# A Helical Minibinder for DNA Polymerase III Subunit Psi

The target is DNA polymerase III subunit psi from an unclassified *Methylophaga*, possibly a single domain of it.

Target sequence: MQLSNSQQRILADMGIQRWALRREAPVVSHDQSLEPAGEAAAAAISVDAQTVLLLVMDETRLSDAAQRLLNAMLKAVSLRPEQVTTLSAGDFAQVDTASLANKAVLLLGTAVTAQLVPELSPEQPQPVTLYQARFSACFSLEEMLQRPQNKAAAWRALQQLRIVF

Starting binder sequence: RRRRRERELRRFVRRLERRKRRLQRRIRRIFRRLRRRARRAGASEEVLRRLERVELLLMATVAFGYHEIVDEYEARARQ

Predicted starting complex, target first:
């Protein structure tokens, strides 16, 4: 019997990722690296002006099937690769929030979502506005491959975000 | 000739896209009708939410599946 790779990767990411340090864990968040992150500008990531959609996910390597699914999802909303930036949750925490203005952000995965925008849920995505950007959430790519019904949330999230791009 | 193959590929993809669009319209019409019937029958918010979830799944399957198929076909044509 095999645990899903998606479930195992989420657990590993939680142990390594900034999510675990920021979400109610007893570990103090690394505020020194973020606080005041915007003012300190500690190697802040500036999102390219061509980017209209940011994908936030902790998978560092995608299976061929996950990559094909991701490509199909972007094509379904008429996005070209150069219009999309992919970041981990840790990298997203380093983003200059001013560079997010008027962009869309899709959080992929329950753990990433809970870490970064706890009022969102992949199961019932309802977009929120933060930093003048529109945020929504869905399940991770691996969760969609393992349970095709999880693709419904991705379609809904993309339609919610589509009004920005 | 390479140009001929490219024209044939584009025609095939356009035909598939038209079929995809027709299917998506049919899904939307079916579910609009189902929602109307459910509301007239006094369906709860939970029933209406379940109908939405099924519609979203069907739309995702068609939209993502179409592009996966076209991508696979185009990749094979380059071999």
């Amino acid at each position: 019997m095999q645990l899903s790779n998606s479930q195992q990767r989420i657990l590993a990411d939680m142990g390594i990722q900034r999510w675990a340090l920021r979400r109610e864990a007893p570990v103090v968040s690394h505020d020194q690296s973020l606080e005041p992150a915007g003012e300190a500008a500690a190697a802040a990531i500036s999102v390219d002006a061509q980017t209209v959609l940011l994908l936030v996910m902790d998978e560092t390597r995608l299976s061929d099937a996950a990559q094909r699914l991701l490509n199909a999802m972007l094509k379904a909303v008429s996005l070209r690769p150069e219009q999309v930036t992919t970041l981990s949750a840790g990298d997203f925490a380093q983003v200059d929030t001013a560079s997010l203005a008027n962009k869309a952000v899709l959080l992929l995965g329950t753990a990433v979502t809970a870490q970064l925008v706890p009022e969102l849920s992949p199961e019932q995505p309802q977009p929120v506005t933060l930093y003048q950007a529109r945020f929504s959430a869905c399940f991770s790519l691996e969760e969609m491959l393992q349970r095709p019904q999880n693709k419904a949330a991705a379609w809904r999230a993309l339609q919610q975000l589509r009004i920005v791009f | 000739r390479r140009r001929r193959r490219e024209r044939e590929l584009r025609r095939f993809v356009r035909r598939l896209e038209r079929r995809k669009r027709r299917l998506q319209r049919r899904i939307r019409r079916i579910f609009r009708r189902l929602r109307r019937r459910a509301r007239r029958a006094g369906a709860s918010e939970e029933v209406l939410r379940r109908l939405e979830r099924v519609e979203l799944l069907l739309m995702a399957t068609v939209a993502f599946g179409y592009h996966e198929i076209v991508d696979e076909y185009e990749a094979r044509a380059r071999q």

The structures, and the effect of each sequence change, are inferred from how a structure prediction model rates the interface; nothing here is measured.

## R49Y, A60V, H67R and D71N

Once the R49Y, A60V, H67R and D71N variant is adopted, the binder is predicted to bind the target far more loosely than the parent, here the starting design. All four positions lie on the binder's second helix. In the parent, Ala60 touches the target's Lys151 and Trp155, His67 lies against Ala72, Lys75 and Ala76, and Asp71 forms a salt bridge with Lys75; Arg49 has no lasting contact. The mutant complex is not placed reliably, so its new contacts cannot be read. One likely factor is D71N, which removes the negative charge facing Lys75, but the four mutations are not separated. The parent is kept.

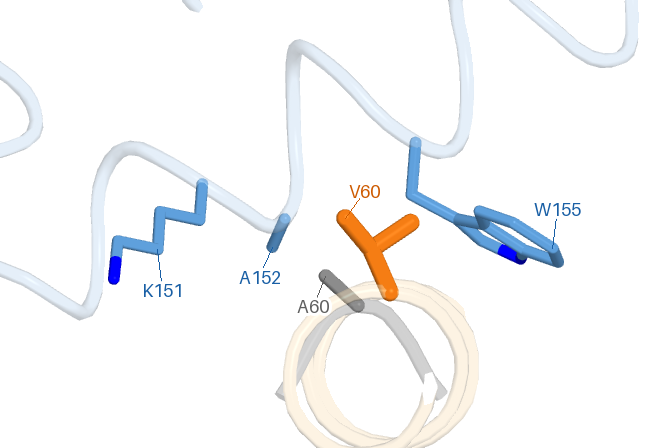
Close-up of A60V, laid onto the earlier design's pose, with the old side chain gray, the new one orange and the target's Lys151, Ala152 and Trp155 blue. These views use one predicted model apiece and draw its polar contacts as dashes; the text follows the consensus of the predictions, so the two can differ.

## R53K, L56K, L57W and A60F

When R53K, L56K, L57W and A60F are modeled together, the complex with the target is predicted to be strongly destabilized. These residues belong to the first half of the binder's second helix. In the parent, Leu56 rests on the target's Ala152 and Arg156, Leu57 on Gln149, and Ala60 on Lys151 and Trp155, while Arg53 only grazes Ala152. None of the replacements can be located with confidence. L56K may contribute, since it brings a positive charge towards Arg156, though the blame could equally lie with the other mutations. The starting design remains the parent.

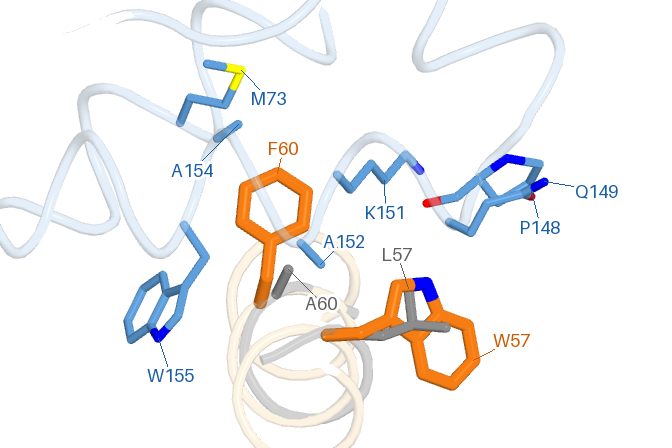
Close-up of L57W and A60F, laid onto the earlier design's pose, near the target's Met73, Pro148, Gln149, Lys151, Ala152, Ala154 and Trp155.

## L56M, M59F, A60V and F64L

The binder bearing L56M, M59F, A60V and F64L is expected to stick to the target far worse than the parent. Phe64 has the widest reach of any binder residue here: it touches the target's Leu69, Met73, Ala76, Lys151, Ala154, Trp155 and Leu158. Nearby, Met59 meets Trp155, Ala60 meets Lys151 and Trp155, and Leu56 meets Ala152 and Arg156. All four mutations keep a hydrophobic side chain, yet the model finds no dependable arrangement for the complex. Leucine lacks the aromatic ring of phenylalanine, so F64L may leave this broad contact poorly filled. That is an inference, as the mutations come as a set. The parent does not change.

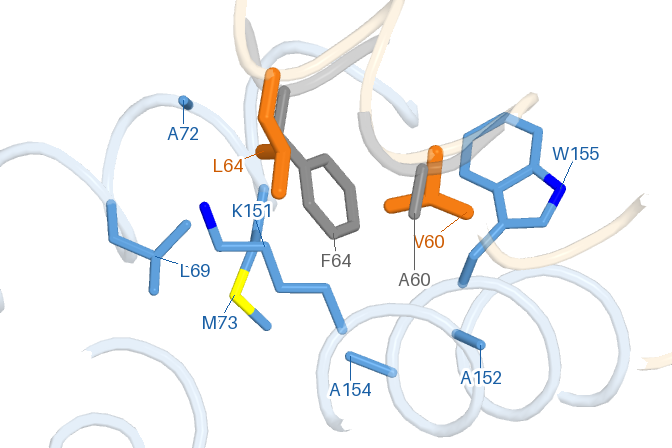
Close-up of A60V and F64L, laid onto the earlier design's pose, near the target's Leu69, Ala72, Met73, Lys151, Ala152, Ala154 and Trp155.

## A60H, F64P, H67Q and E68K

Once the A60H, F64P, H67Q and E68K variant is adopted, the binder is predicted to bind the target far more loosely. The mutations run along the middle of the second helix. In the parent, Phe64 makes its broad hydrophobic contact, Ala60 touches the target's Lys151 and Trp155, His67 sits against Ala72, Lys75 and Ala76, and Glu68 lies on Ala72. No trustworthy contacts replace these. Proline is a poor fit inside a helix, so F64P probably disturbs the helix as well as removing the aromatic ring. The other three mutations may also do harm, and the parent is retained.

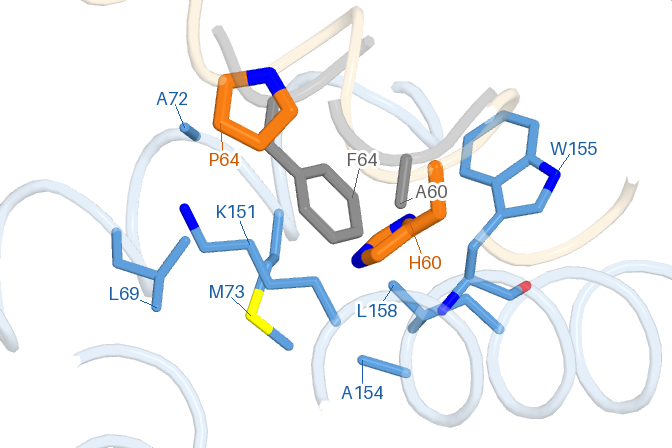
Close-up of A60H and F64P, laid onto the earlier design's pose, near the target's Leu69, Ala72, Met73, Lys151, Ala154, Trp155 and Leu158.

## L57Y, T61E and E74R

When L57Y, T61E and E74R are modeled, the complex with the target is predicted to be stabilized. At position 57, contact with the target's Gln149 widens to include Pro148. At position 61, threonine has no lasting contact, whereas glutamate lies against Lys151 and forms a salt bridge with it. Residue 74 has no steady contact before or after. The binder also shifts its pose slightly, and Phe64 gains Ala72. The new pairing of opposite charges at Glu61 and Lys151 is a reasonable explanation, but the mutations are not tested apart. All three are carried forward, and this design becomes the parent.

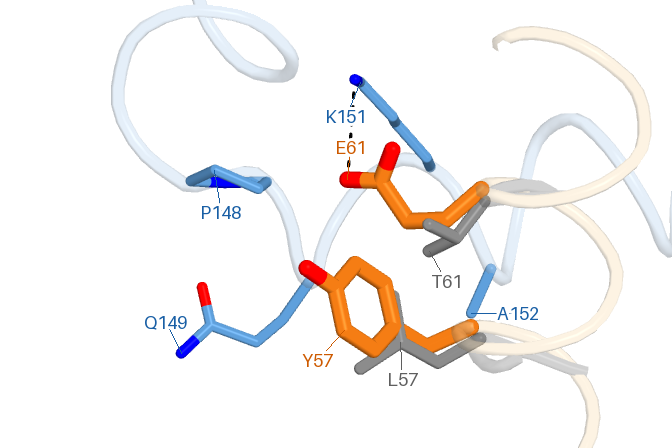
Close-up of L57Y and T61E near the target's Pro148, Gln149, Lys151 and Ala152.

## Y57F, A60V, E61S and F64Q

The binder bearing Y57F, A60V, E61S and F64Q is predicted to stick to the target far worse than the parent. Before the change, Tyr57 touches the target's Pro148 and Gln149, Ala60 touches Lys151 and Trp155, Glu61 is bridged to Lys151, and Phe64 covers its large, mostly hydrophobic patch. Afterwards the model cannot settle on an interface. F64Q swaps an aromatic side chain for a polar one among residues such as Leu69, Met73 and Leu158, a plausible source of trouble. E61S also gives up a charge, so the loss cannot be pinned on one mutation. The parent stands.

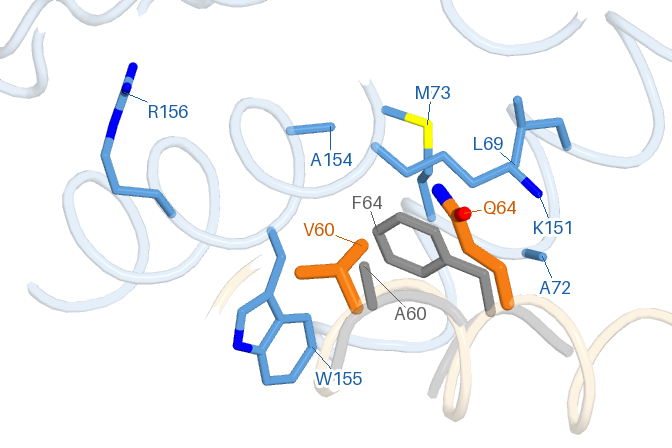
Close-up of A60V and F64Q, laid onto the earlier design's pose, near the target's Leu69, Ala72, Met73, Lys151, Ala154, Trp155 and Arg156.

## R53V, L56I, H67R and E68A

Once the R53V, L56I, H67R and E68A variant is adopted, the binder is predicted to bind the target far more loosely. Two of the mutations lie early in the second helix, where Arg53 just reaches the target's Ala152 and Leu56 covers Ala152 and Arg156. The other two lie further along, where His67 touches Ala72, Lys75 and Ala76 and Glu68 touches Ala72. The new side chains have no reliable positions. H67R puts a full positive charge close to Lys75, which probably repels it. Whether that alone would be enough is unknown. The parent is unchanged.

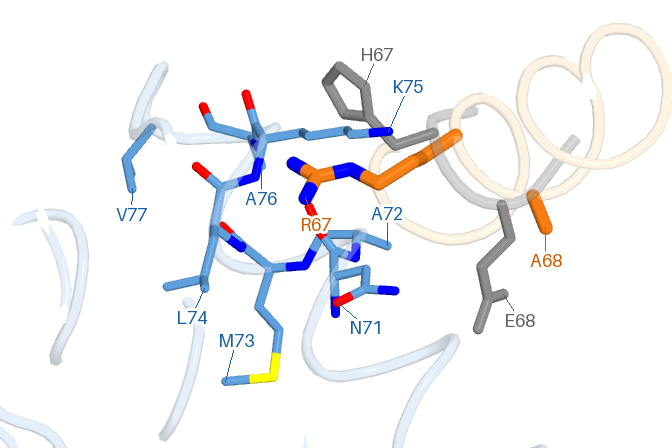
Close-up of H67R and E68A, laid onto the earlier design's pose, near the target's Asn71, Ala72, Met73, Leu74, Lys75, Ala76 and Val77.

## M59F, A60L and F64V

When M59F, A60L and F64V are modeled, the complex with the target is predicted to be strongly destabilized. In the parent, all three positions meet the target's Trp155; Ala60 also touches Lys151, and Phe64 reaches well beyond both. The mutations redistribute bulk, with more at positions 59 and 60 and less at 64. The resulting complex has no pose that can be relied on. Valine is much smaller than phenylalanine, so it may fill the patch around Leu69, Met73 and Leu158 badly, though the two larger side chains could also be at fault. The design is not carried forward.

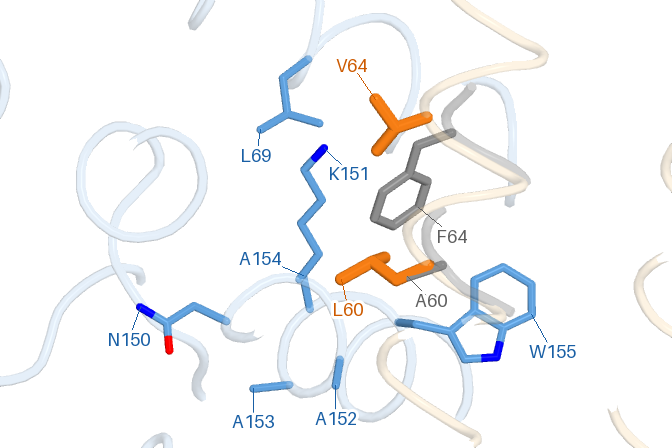
Close-up of A60L and F64V, laid onto the earlier design's pose, near the target's Leu69, Asn150, Lys151, Ala152, Ala153, Ala154 and Trp155.

## E61Y, H67Y and D71Q

The binder bearing E61Y, H67Y and D71Q is expected to stick to the target far worse than the parent. In the parent, Glu61 is bridged to the target's Lys151 and Asp71 to Lys75, with His67 between them in sequence, touching Ala72, Lys75 and Ala76. The model gives no dependable view of the mutant interface. Two of the three mutations remove a negative charge that faces a target lysine, and losing both salt bridges probably matters. H67Y changes size and chemistry at the same time, so its share is unclear. The parent stays in place.

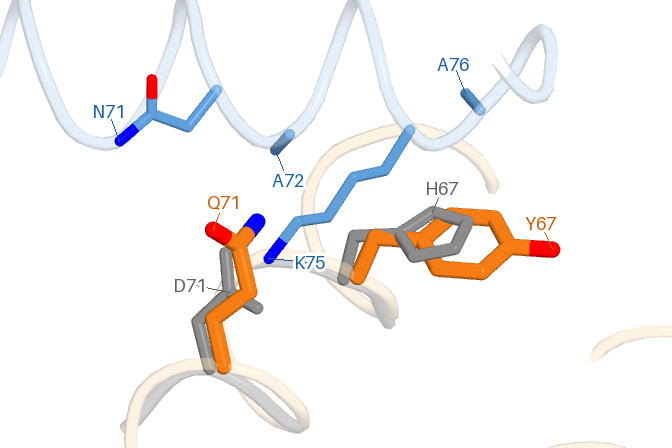
Close-up of H67Y and D71Q, laid onto the earlier design's pose, near the target's Asn71, Ala72, Lys75 and Ala76.

## R53L, Y57V and F64W

Once the R53L, Y57V and F64W variant is adopted, the binder is predicted to bind the target about as before. Trp64 keeps the target's Leu69, Ala72, Met73, Lys151, Ala154 and Trp155 but loses Ala76 and Leu158. Val57 gives up Pro148, holds Gln149 and adds Ala152, while Leu53 makes only glancing contact with Ala152 and Arg156. Elsewhere, Glu52 gains a salt bridge with Arg156, Leu56 gains Trp155, and Ala60 loses Lys151. Tryptophan is also large and aromatic, which may be why it can stand in for phenylalanine here. With no predicted gain, the mutations are not carried forward.

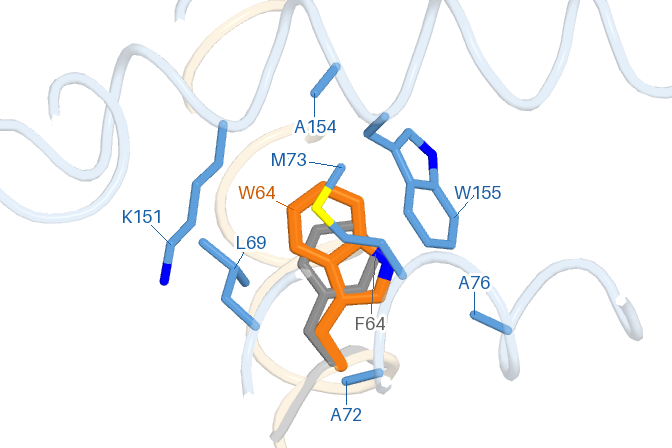
Close-up of F64W, with the old binder laid onto the new pose, near the target's Leu69, Ala72, Met73, Ala76, Lys151, Ala154 and Trp155.

## L56F, E61Y, A63W and E68G

When L56F, E61Y, A63W and E68G are modeled, the complex with the target is predicted to be strongly destabilized. The parent's Leu56 covers the target's Ala152 and Arg156, Glu61 pairs with Lys151, Ala63 sits against Trp155, and Glu68 lies on Ala72. None of these contacts can be followed into the mutant, whose placement is uncertain. A63W puts a very large side chain where a small one meets Trp155, and crowding is a fair guess. E61Y also removes a useful charge, so the cause stays open. The parent is kept.

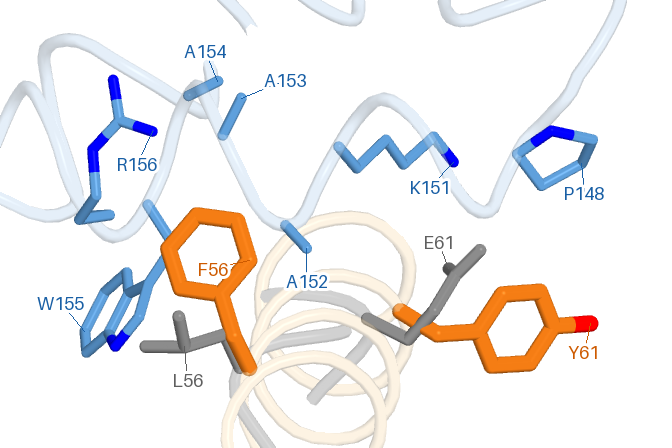
Close-up of L56F and E61Y, laid onto the earlier design's pose, near the target's Pro148, Lys151, Ala152, Ala153, Ala154, Trp155 and Arg156.

## Q24I, A63G and E68R

The binder bearing Q24I, A63G and E68R is predicted to stick to the target far worse than the parent. This time the contacts can be read. On the first helix, Ile24 gains firmer contact with the target's Trp155, but Gly63 now only skims Ala76 and Trp155. Arg68 loses Ala72 and comes near Lys151. The pose moves, and Glu61 no longer lies against Lys151, Phe64 loses Leu69, and Asp71 loses its packing on Lys75. Repulsion between Arg68 and Lys151 is a likely contributor, since both are positive. The parent is unchanged.

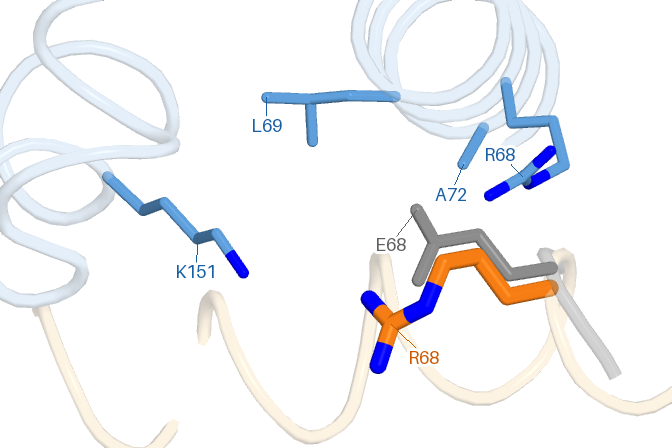
Close-up of E68R near the target's Arg68, Leu69, Ala72 and Lys151.

## V54A, L56D, A63V and E72D

Once the V54A, L56D, A63V and E72D variant is adopted, the binder is predicted to bind the target more tightly. Asp56 keeps the target's Ala152 and Arg156, adds Trp155 and forms a salt bridge with Arg156. Val63 keeps Trp155 and adds Ala76. Residues 54 and 72 have no steady contact before or after. As the pose shifts, Glu52 also bridges to Arg156 and Leu58 reaches Ile16, while Ala60 loses Trp155 and Glu61 loses some packing on Lys151. Opposite charges meeting at Arg156 probably help, though the mutations are untested singly. All four are carried forward, and this design becomes the parent.

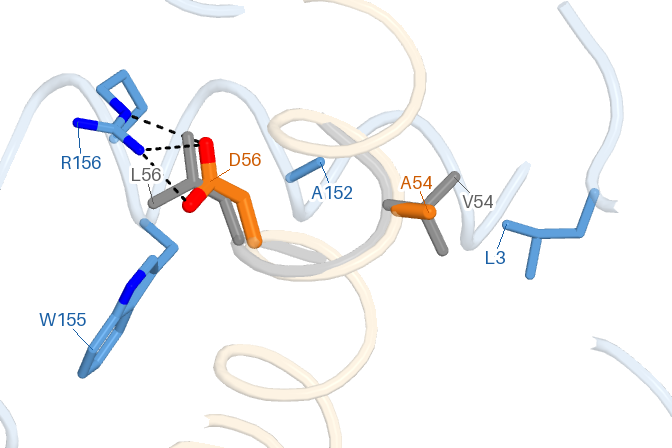
Close-up of V54A and L56D, with the old binder laid onto the new pose, near the target's Leu3, Ala152, Trp155 and Arg156.

## L23A, L34F and A54F

When L23A, L34F and A54F are modeled, the complex with the target is predicted to be essentially unaffected. Leu23 and Leu34 are on the binder's first helix, and residue 54 is on the second. Of the three, only Leu34 touches the target in the parent, at Gln7, and Phe34 loses that contact. The pose shifts, and Leu58 lets go of Ile16. These losses do not register in the predicted outcome, perhaps because the mutations leave the charged and aromatic contacts of the second helix alone. The parent is retained.

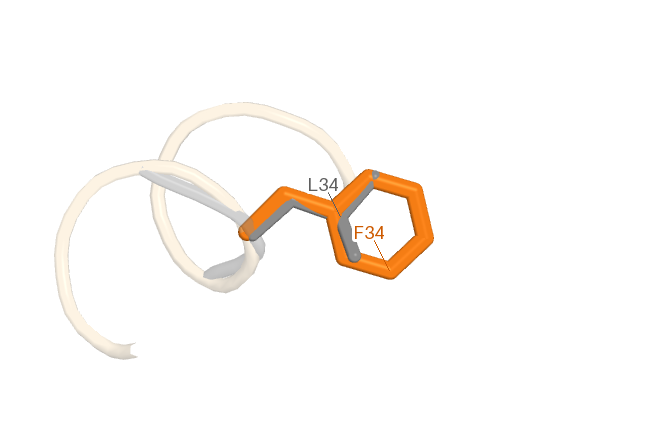
Close-up of L34F, with the old binder laid onto the new pose and no target residue close enough to be drawn.

## A60L, E68N and I69P

The binder bearing A60L, E68N and I69P is expected to stick to the target far worse than the parent. In the parent, Ala60 touches the target's Lys151 and Glu68 touches Ala72, while Ile69 has no lasting contact with the target. The mutant interface is not resolved with any confidence. Proline tends to break helices, so I69P could disrupt the second helix from a position that never touches the target. A60L and E68N may add to the damage. The parent stays.

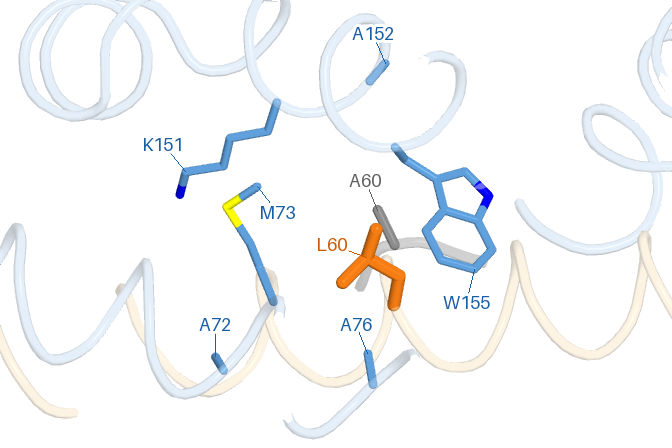
Close-up of A60L near the target's Ala72, Met73, Ala76, Lys151, Ala152 and Trp155.

## The final design

The best design by prediction is therefore the starting binder with L57Y, T61E and E74R, followed by V54A, L56D, A63V and E72D.

Final binder sequence: RRRRRERELRRFVRRLERRKRRLQRRIRRIFRRLRRRARRAGASEEVLRRLERAEDYLMAEVVFGYHEIVDDYRARARQ

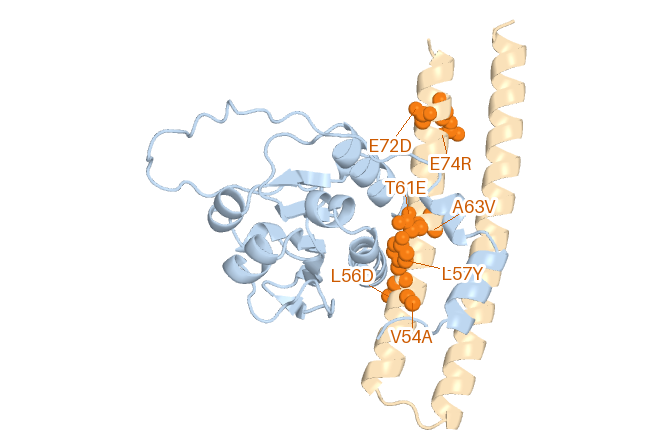
The whole final complex, with the target pale blue, the binder pale orange and the side chains that differ from the start shown as orange spheres.

## What this target wants from a binder

The predictions favor a binder whose second helix carries most of the interface, with a large aromatic residue at its center. Phe64 touches more of the target than any other residue. Leucine, valine, glutamine and proline there all appear in much weaker designs, while tryptophan appears in one that holds level. Each came with other mutations, so this is a strong hint rather than proof.

Around that center, the predictions favor negative charges facing the target's positive ones: Glu61 towards Lys151, Asp71 towards Lys75, and Asp56 with Glu52 towards Arg156. Every design that removes the charge at 61 or 71 fares far worse, always in company with other mutations. Glu68 is best left alone too, since lysine, arginine, alanine, glycine and asparagine all accompany large predicted losses. His67 likewise has no successful replacement.

Beside the target's Trp155, size seems to matter. Position 63 accepts valine in an improved design, while glycine and tryptophan appear in poor ones. Ala60 is best kept small, as every replacement tried there falls in a much weaker design. Position 57 is less clear: tyrosine belongs to an improved design and valine to an equal one, but phenylalanine and tryptophan to poor ones.

What to avoid, on these predictions, is positive charge near Lys75, Lys151 or Arg156, and proline within the second helix. Contacts made by the first helix, such as Leu34 with Gln7, look more expendable.